Target, a DUF2293 domain-containing protein from Pseudovibrio: MATKRQRDMATALATLLPHVPYADAQDIKEMANAHHLRHLPPAISLKLCALTHVRHNYTDYDTLMDEGMDRDAARYCVLPEMLDVLDQWGMLITEDELMTDKGQEPLAPNKSC

Starting design, a 64-residue minibinder: SMLERVLEKSKAKLQEIKGEIAYNKRMAALGVDADYHAEQAAIYQRKEARRKEHIQGLEEILAQ

The binder laid two helices across a largely acidic site. On helix 1, M2 and L3 met target M69, V6 rested on target C77, and R5 and K9 paired with target E67 and D60. On helix 2, H54, L58 and I61 lay against target Y76, while K47, R50 and R51 paired with target D84, D87 and E81. All structures and effects on binding reported here were computed, with none measured. Each mutant was built on and compared with the best design so far, called the reference, and every swap refers to a binder residue.

V6W+K47N replaced the valine on target C77 and the lysine paired with target D84. The result was a large predicted gain, and the mutant became the reference. W6 spread over target D60, L64, C77, V78 and E81 and hydrogen-bonded to the C77 backbone, while N47 stayed against D84. Binder Q40 and R46 engaged target Q88 and D87, although R51 lost its salt bridge to E81. The broad indole plausibly buried more surface, but neither swap was tested alone.

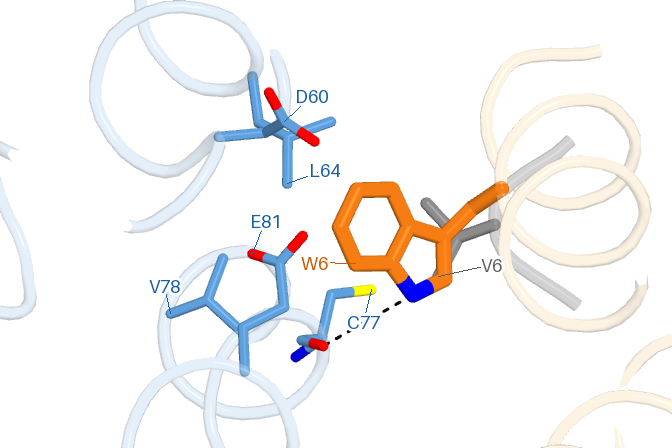
V6W beside target D60, L64, C77, V78 and E81, with the old side chain gray, the new one orange and target residues blue. Only one of the repeated predictions is pictured each time, with dashes for its possible hydrogen bonds; a bond that most other predictions lack is treated as absent in the text.

K9Q+N47E+R50E+L58F altered contacts with target D60 (K9), D84 (N47) and, marginally, Y76 (L58). R50 had lain on target P80 and L83 while pairing with both D84 and D87. The mutant scored far below the reference, with no reliable binding mode. Two new carboxylates facing an acidic helix probably caused repulsion.

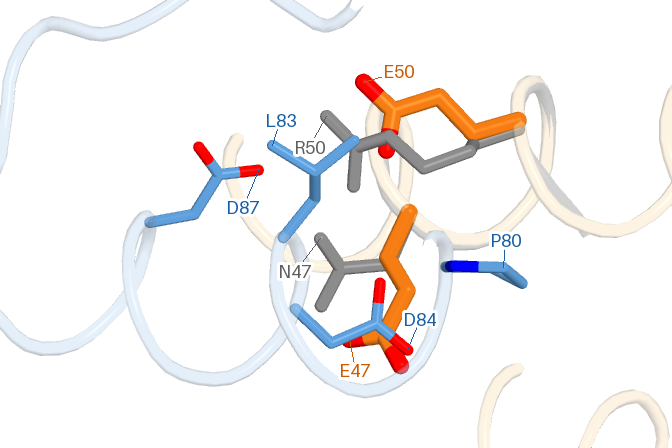
R50E and N47E, overlaid on the reference pose, near target P80, L83, D84 and D87.

W6L+R46Y exchanged the tryptophan around target C77 and the arginine paired with target D87. Together they were predicted to diminish binding sharply, and the binder could not be placed with confidence. Leucine offers less surface and tyrosine no positive charge, so either could have contributed.

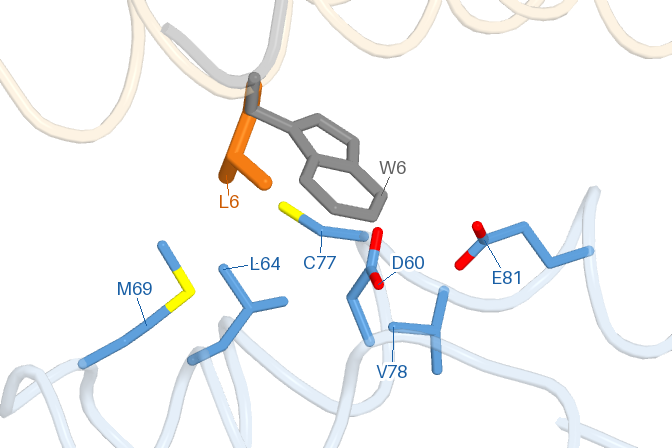
W6L with target D60, L64, M69, C77, V78 and E81.

R5Q+N47T+R50H+H54D changed the partners of target E67, D84 and D87, along with the histidine that covered target Y76, C77 and P80. A large predicted loss followed, leaving the complex undefined. Both arginines' salt bridges were presumably forfeited, and aspartate seemed a poor match for the mostly nonpolar patch under position 54.

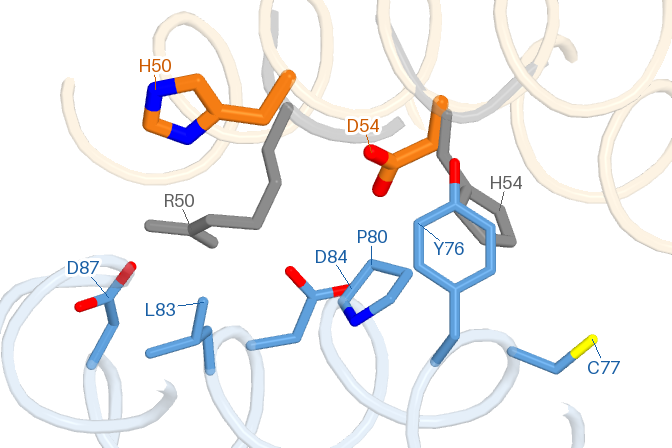
R50H and H54D, superimposed on the reference pose, with target Y76, C77, P80, L83, D84 and D87.

In K9M+R50E, the affected residues had formed salt bridges to target D60 and to target D84 and D87, respectively. The modelled interface deteriorated severely, and no dependable arrangement emerged. Charge was the likely cause, since one cation was removed and another reversed next to two aspartates.

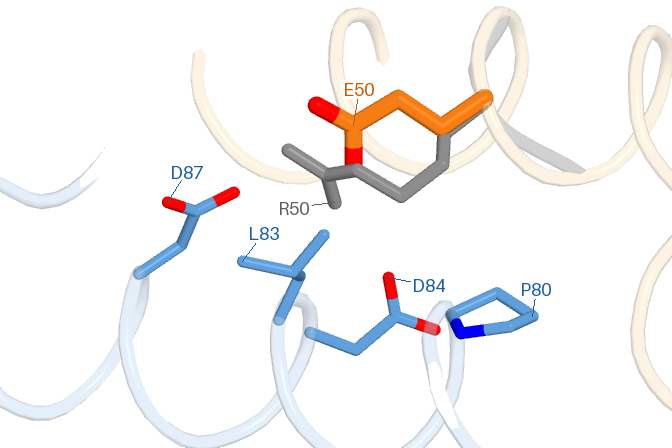
R50E, placed on the reference pose, beside target P80, L83, D84 and D87.

Q40N+R50M shortened the glutamine hydrogen-bonded to target Q88 and neutralized the arginine between target D84 and D87. The pair was predicted to be very harmful, and the binder's position became uncertain. Methionine can mimic arginine's greasy stem but not its charged tip, which suggested that nonpolar contact was insufficient here, though the shorter N40 may also have mattered.

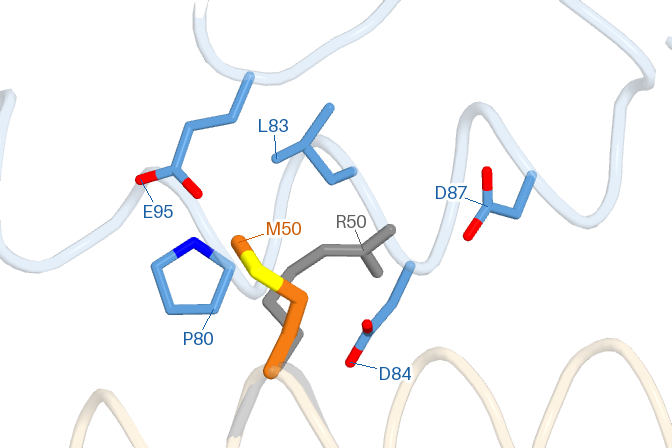
R50M, overlaid on the reference pose, with target P80, L83, D84, D87 and E95.

L3F+I43F+N47D+R51K involved L3, which grazed target M69 and C77; I43, on target D87 and Q88; N47, on D84; and R51, which lay on P80 and now paired with D84. This mutant scored far below the reference and lacked a trustworthy pose. An aspartate facing D84 was one plausible liability, and crowding by the phenylalanines another.

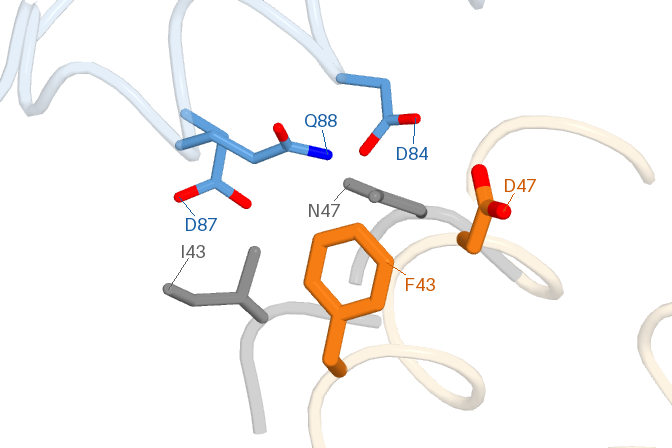
I43F and N47D near target D84, D87 and Q88.

K9R+H54K exchanged the lysine paired with target D60 and the histidine over target Y76, C77 and P80. Binding was predicted to diminish greatly, with no settled docking geometry. Because K9R preserved the charge, suspicion fell more on K54, a flexible cation where a flat ring had sat.

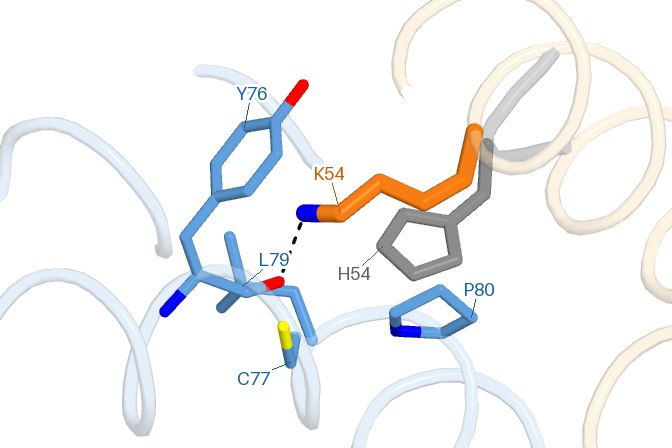
H54K with target Y76, C77, L79 and P80.

L3W+W6F+I43H+H54W put different rings at the light contact with target M69, the two positions flanking target C77, and the contact with target D87 and Q88. The outcome was a large predicted loss, without a credible complex. Tryptophan may have been too bulky at position 54, but the other swaps obscured its role.

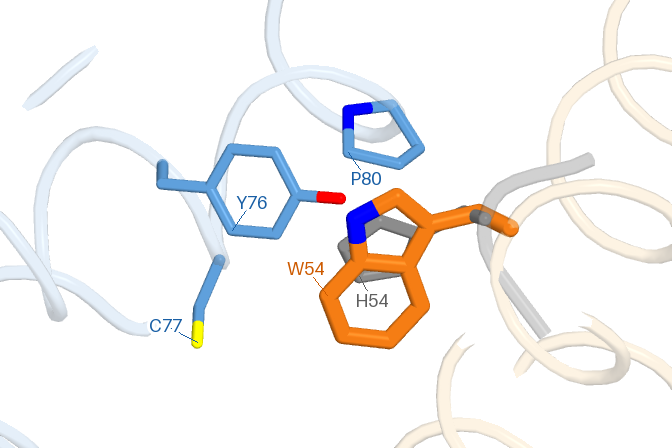
H54W against target Y76, C77 and P80.

M2A+L3R changed the start of helix 1, where M2 lay against target E67 and M69 and L3 brushed M69 and C77. The modelled interface deteriorated markedly. R3 formed a salt bridge with target D70, but A2 only skimmed M69. An exposed ion pair apparently could not replace the nonpolar cover on that methionine.

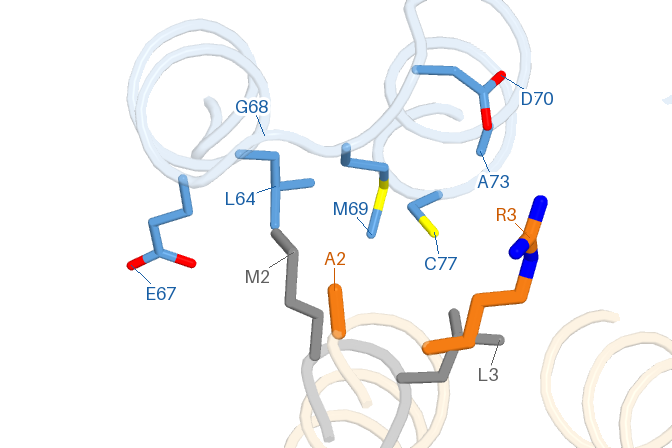
M2A and L3R with target L64, E67, G68, M69, D70, A73 and C77.

L3Q+I43T introduced polar side chains at the slight contact with target M69 and C77 and at the firmer one with target D87 and Q88. It was predicted to be strongly harmful. Q3 grazed target M69 and A73, T43 scarcely reached D87, and binder Q40 lost its hydrogen bond to Q88, although L58 settled onto target Y76. The smaller threonine probably loosened the interface around Q88.

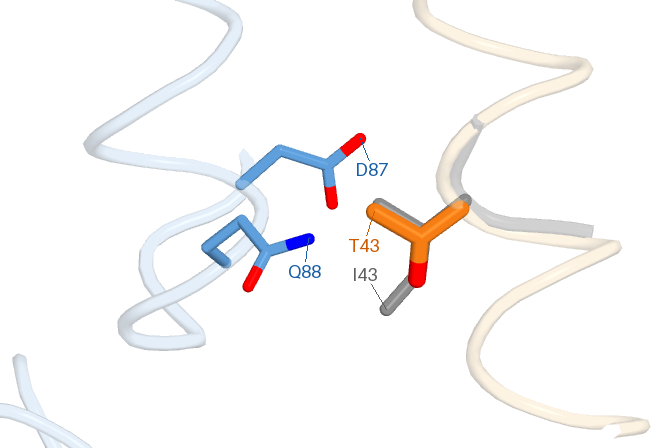
I43T beside target D87 and Q88.

L3R+Y44P+R46S+R50I replaced two marginal contacts, L3 near target M69 and Y44 near target Q88, and both arginines paired with target D87. The mutant scored far below the reference, and its placement was unresolved. It stripped D87 of its charged partners, and a proline within helix 2 may have distorted the backbone.

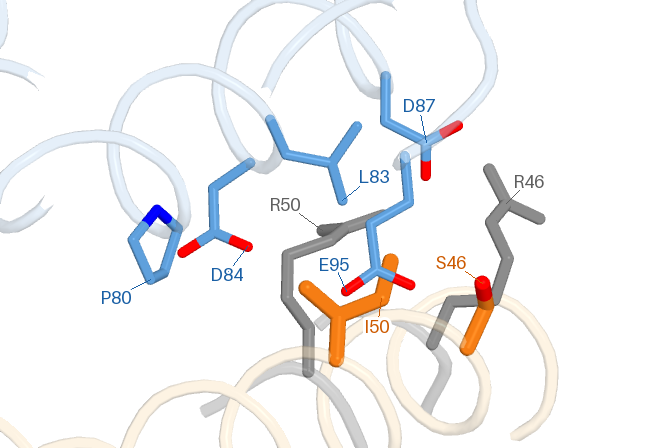
R50I and R46S with target P80, L83, D84, D87 and E95.

A22V+E39R changed one residue on each helix, neither in steady contact with the target. The combination was predicted to boost binding and became the reference. R39 lay against target H19 and hydrogen-bonded to it, while V22 remained out of contact. The long arginine probably helped by extending the interface and replacing a negative charge near an acidic surface, though an indirect effect of V22 was not excluded.

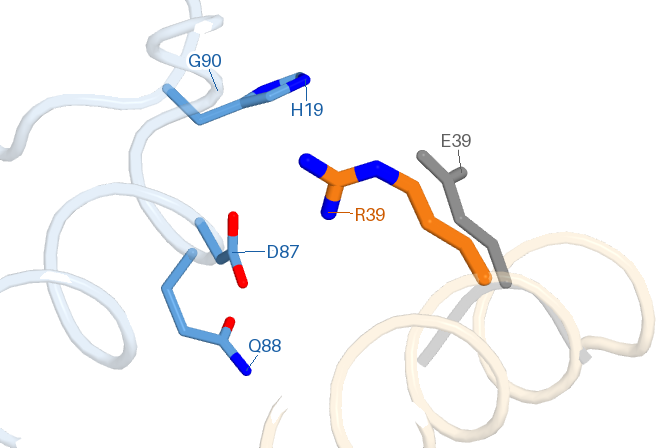
E39R near target H19, D87, Q88 and G90.

R5L+R50E removed the arginines paired with target E67 and with target D84 and D87. It brought a large predicted loss and no convincing bound structure. As in the other mutants carrying E50, repulsion from the aspartates was a likely contributor.

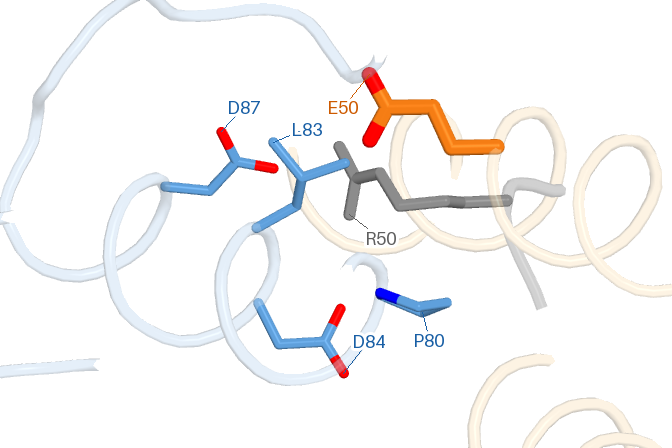
R50E, superimposed on the reference pose, among target P80, L83, D84 and D87.

R39M+Q40Y replaced the neighboring residues hydrogen-bonded to target H19 and Q88. The modelled interface deteriorated substantially. M39 made no lasting contact and Y40 only brushed Q88, while binder N47 gained a hydrogen bond to target D87. This edge of the site seemed to favor long, flexible polar side chains.

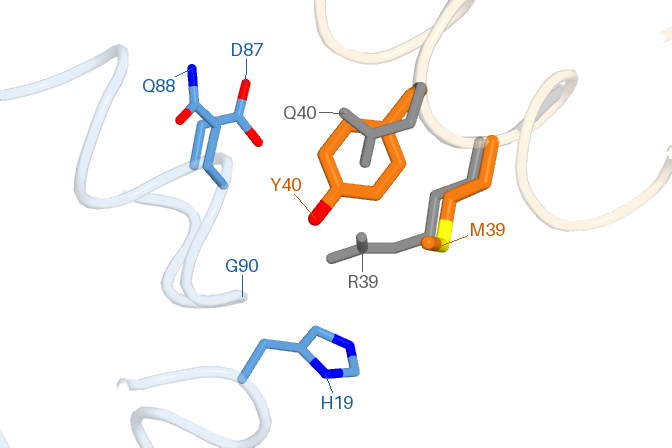
R39M and Q40Y with target H19, D87, Q88 and G90.

W6V+I43L+N47R+R51N changed the tryptophan around target C77, the isoleucine on target Q88, and both N47 and R51 at target D84. The set was predicted to diminish binding considerably. V6 touched only C77, and L43 and N51 made just glancing contacts. R47 paired with D84 and binder L58 met target Y76, but R39 and Q40 lost their bonds to target H19 and Q88. Loosening at several points probably outweighed the new salt bridge.

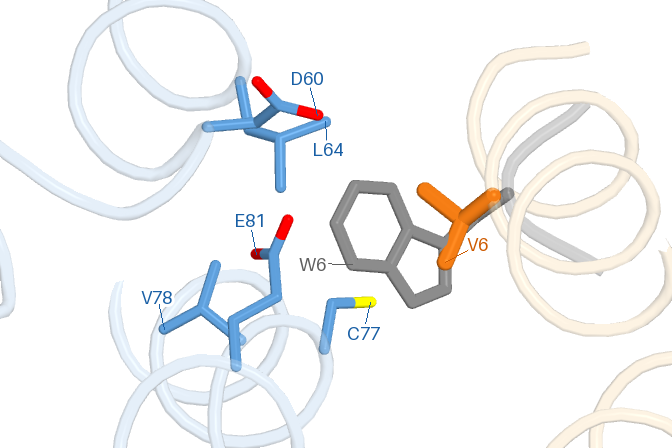
W6V with target D60, L64, C77, V78 and E81.

I17L+L58M made conservative swaps at residues that lightly touched target D84 and Y76, respectively. The mutant scored far below the reference. L17 lost contact, M58 rested on Y76, binder R39 bonded to the target Q88 backbone, and the hydrogen bond from binder H54 moved from the backbone of C77 to that of Y76. These modest changes did not explain the size of the loss.

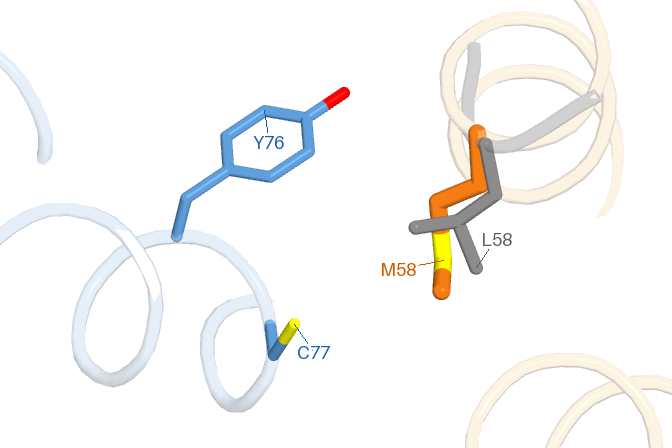
L58M beside target Y76 and C77.

R39Y+L58Y placed tyrosines at the arginine bonded to target H19 and the leucine grazing target Y76. This was predicted to be highly harmful, and no pose could be assigned reliably. Losing the arginine, as in the R39M mutant, may have contributed, as may extra bulk at position 58.

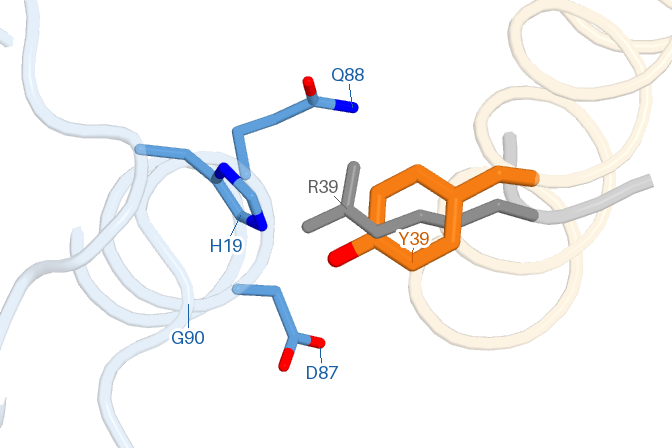
R39Y near target H19, D87, Q88 and G90.

W6V+N47A+H54F+G57T altered the tryptophan around target C77, the asparagine on target D84, the histidine over target Y76, C77 and P80, and a glycine just reaching Y76. The modelled interface improved, and the mutant became the reference. F54 covered the same patch without the histidine's backbone hydrogen bond. V6 touched only C77, A47 and T57 made slight contacts, and R39 lost its hydrogen bond to target H19. Phenylalanine plausibly matched the nonpolar patch better, and A47 and T57 may have stabilized the helix, but no swap was isolated. Tryptophan at position 6 was evidently dispensable in this setting.

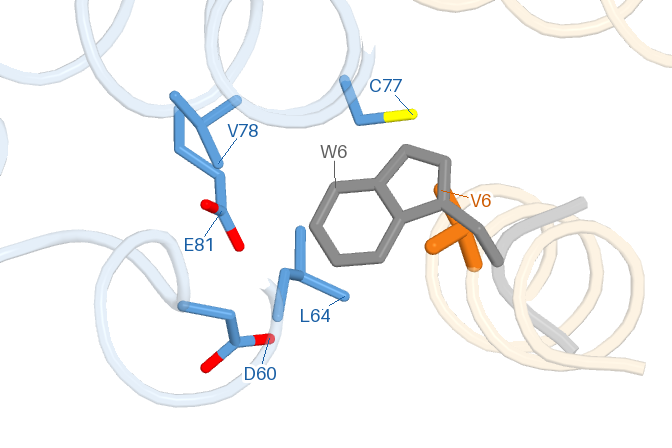
W6V against target D60, L64, C77, V78 and E81.

This mutant was the best overall, scoring far above the starting design with a confidently modelled interface. It differed from the start by A22V+E39R+K47A+H54F+G57T.

Final design: SMLERVLEKSKAKLQEIKGEIVYNKRMAALGVDADYHARQAAIYQRAEARRKEFIQTLEEILAQ

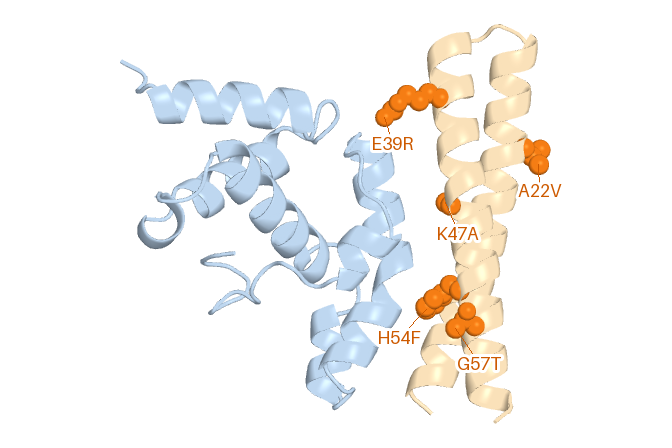
The final complex, with the target pale blue, the binder pale orange and side chains that differ from the start as orange spheres.

Overall, the predictions favored nonpolar contacts bordered by positive charges, although all swaps were tested in combination. On binder helix 2, they favored a medium-sized ring, phenylalanine in the best design, at position 54 over target Y76, C77 and P80. Arginines at 46, 50 and 51 served target D84 and D87, and every mutant lacking R50 showed a large predicted loss. R39, Q40 and I43 extended the interface to target H19 and Q88, with R39 ending against H19 and bonded to the Q88 backbone. Position 47 could be as small as alanine. On helix 1, the predictions favored methionine at 2 against target L64, E67 and M69, valine or tryptophan at 6 on target C77 depending on the other swaps, and cations at 5 and 9 for target E67 and D60. They disfavored mutants with acids at 47 or 50, a charged or oversized residue at 54, or polar replacements for L3 and I43.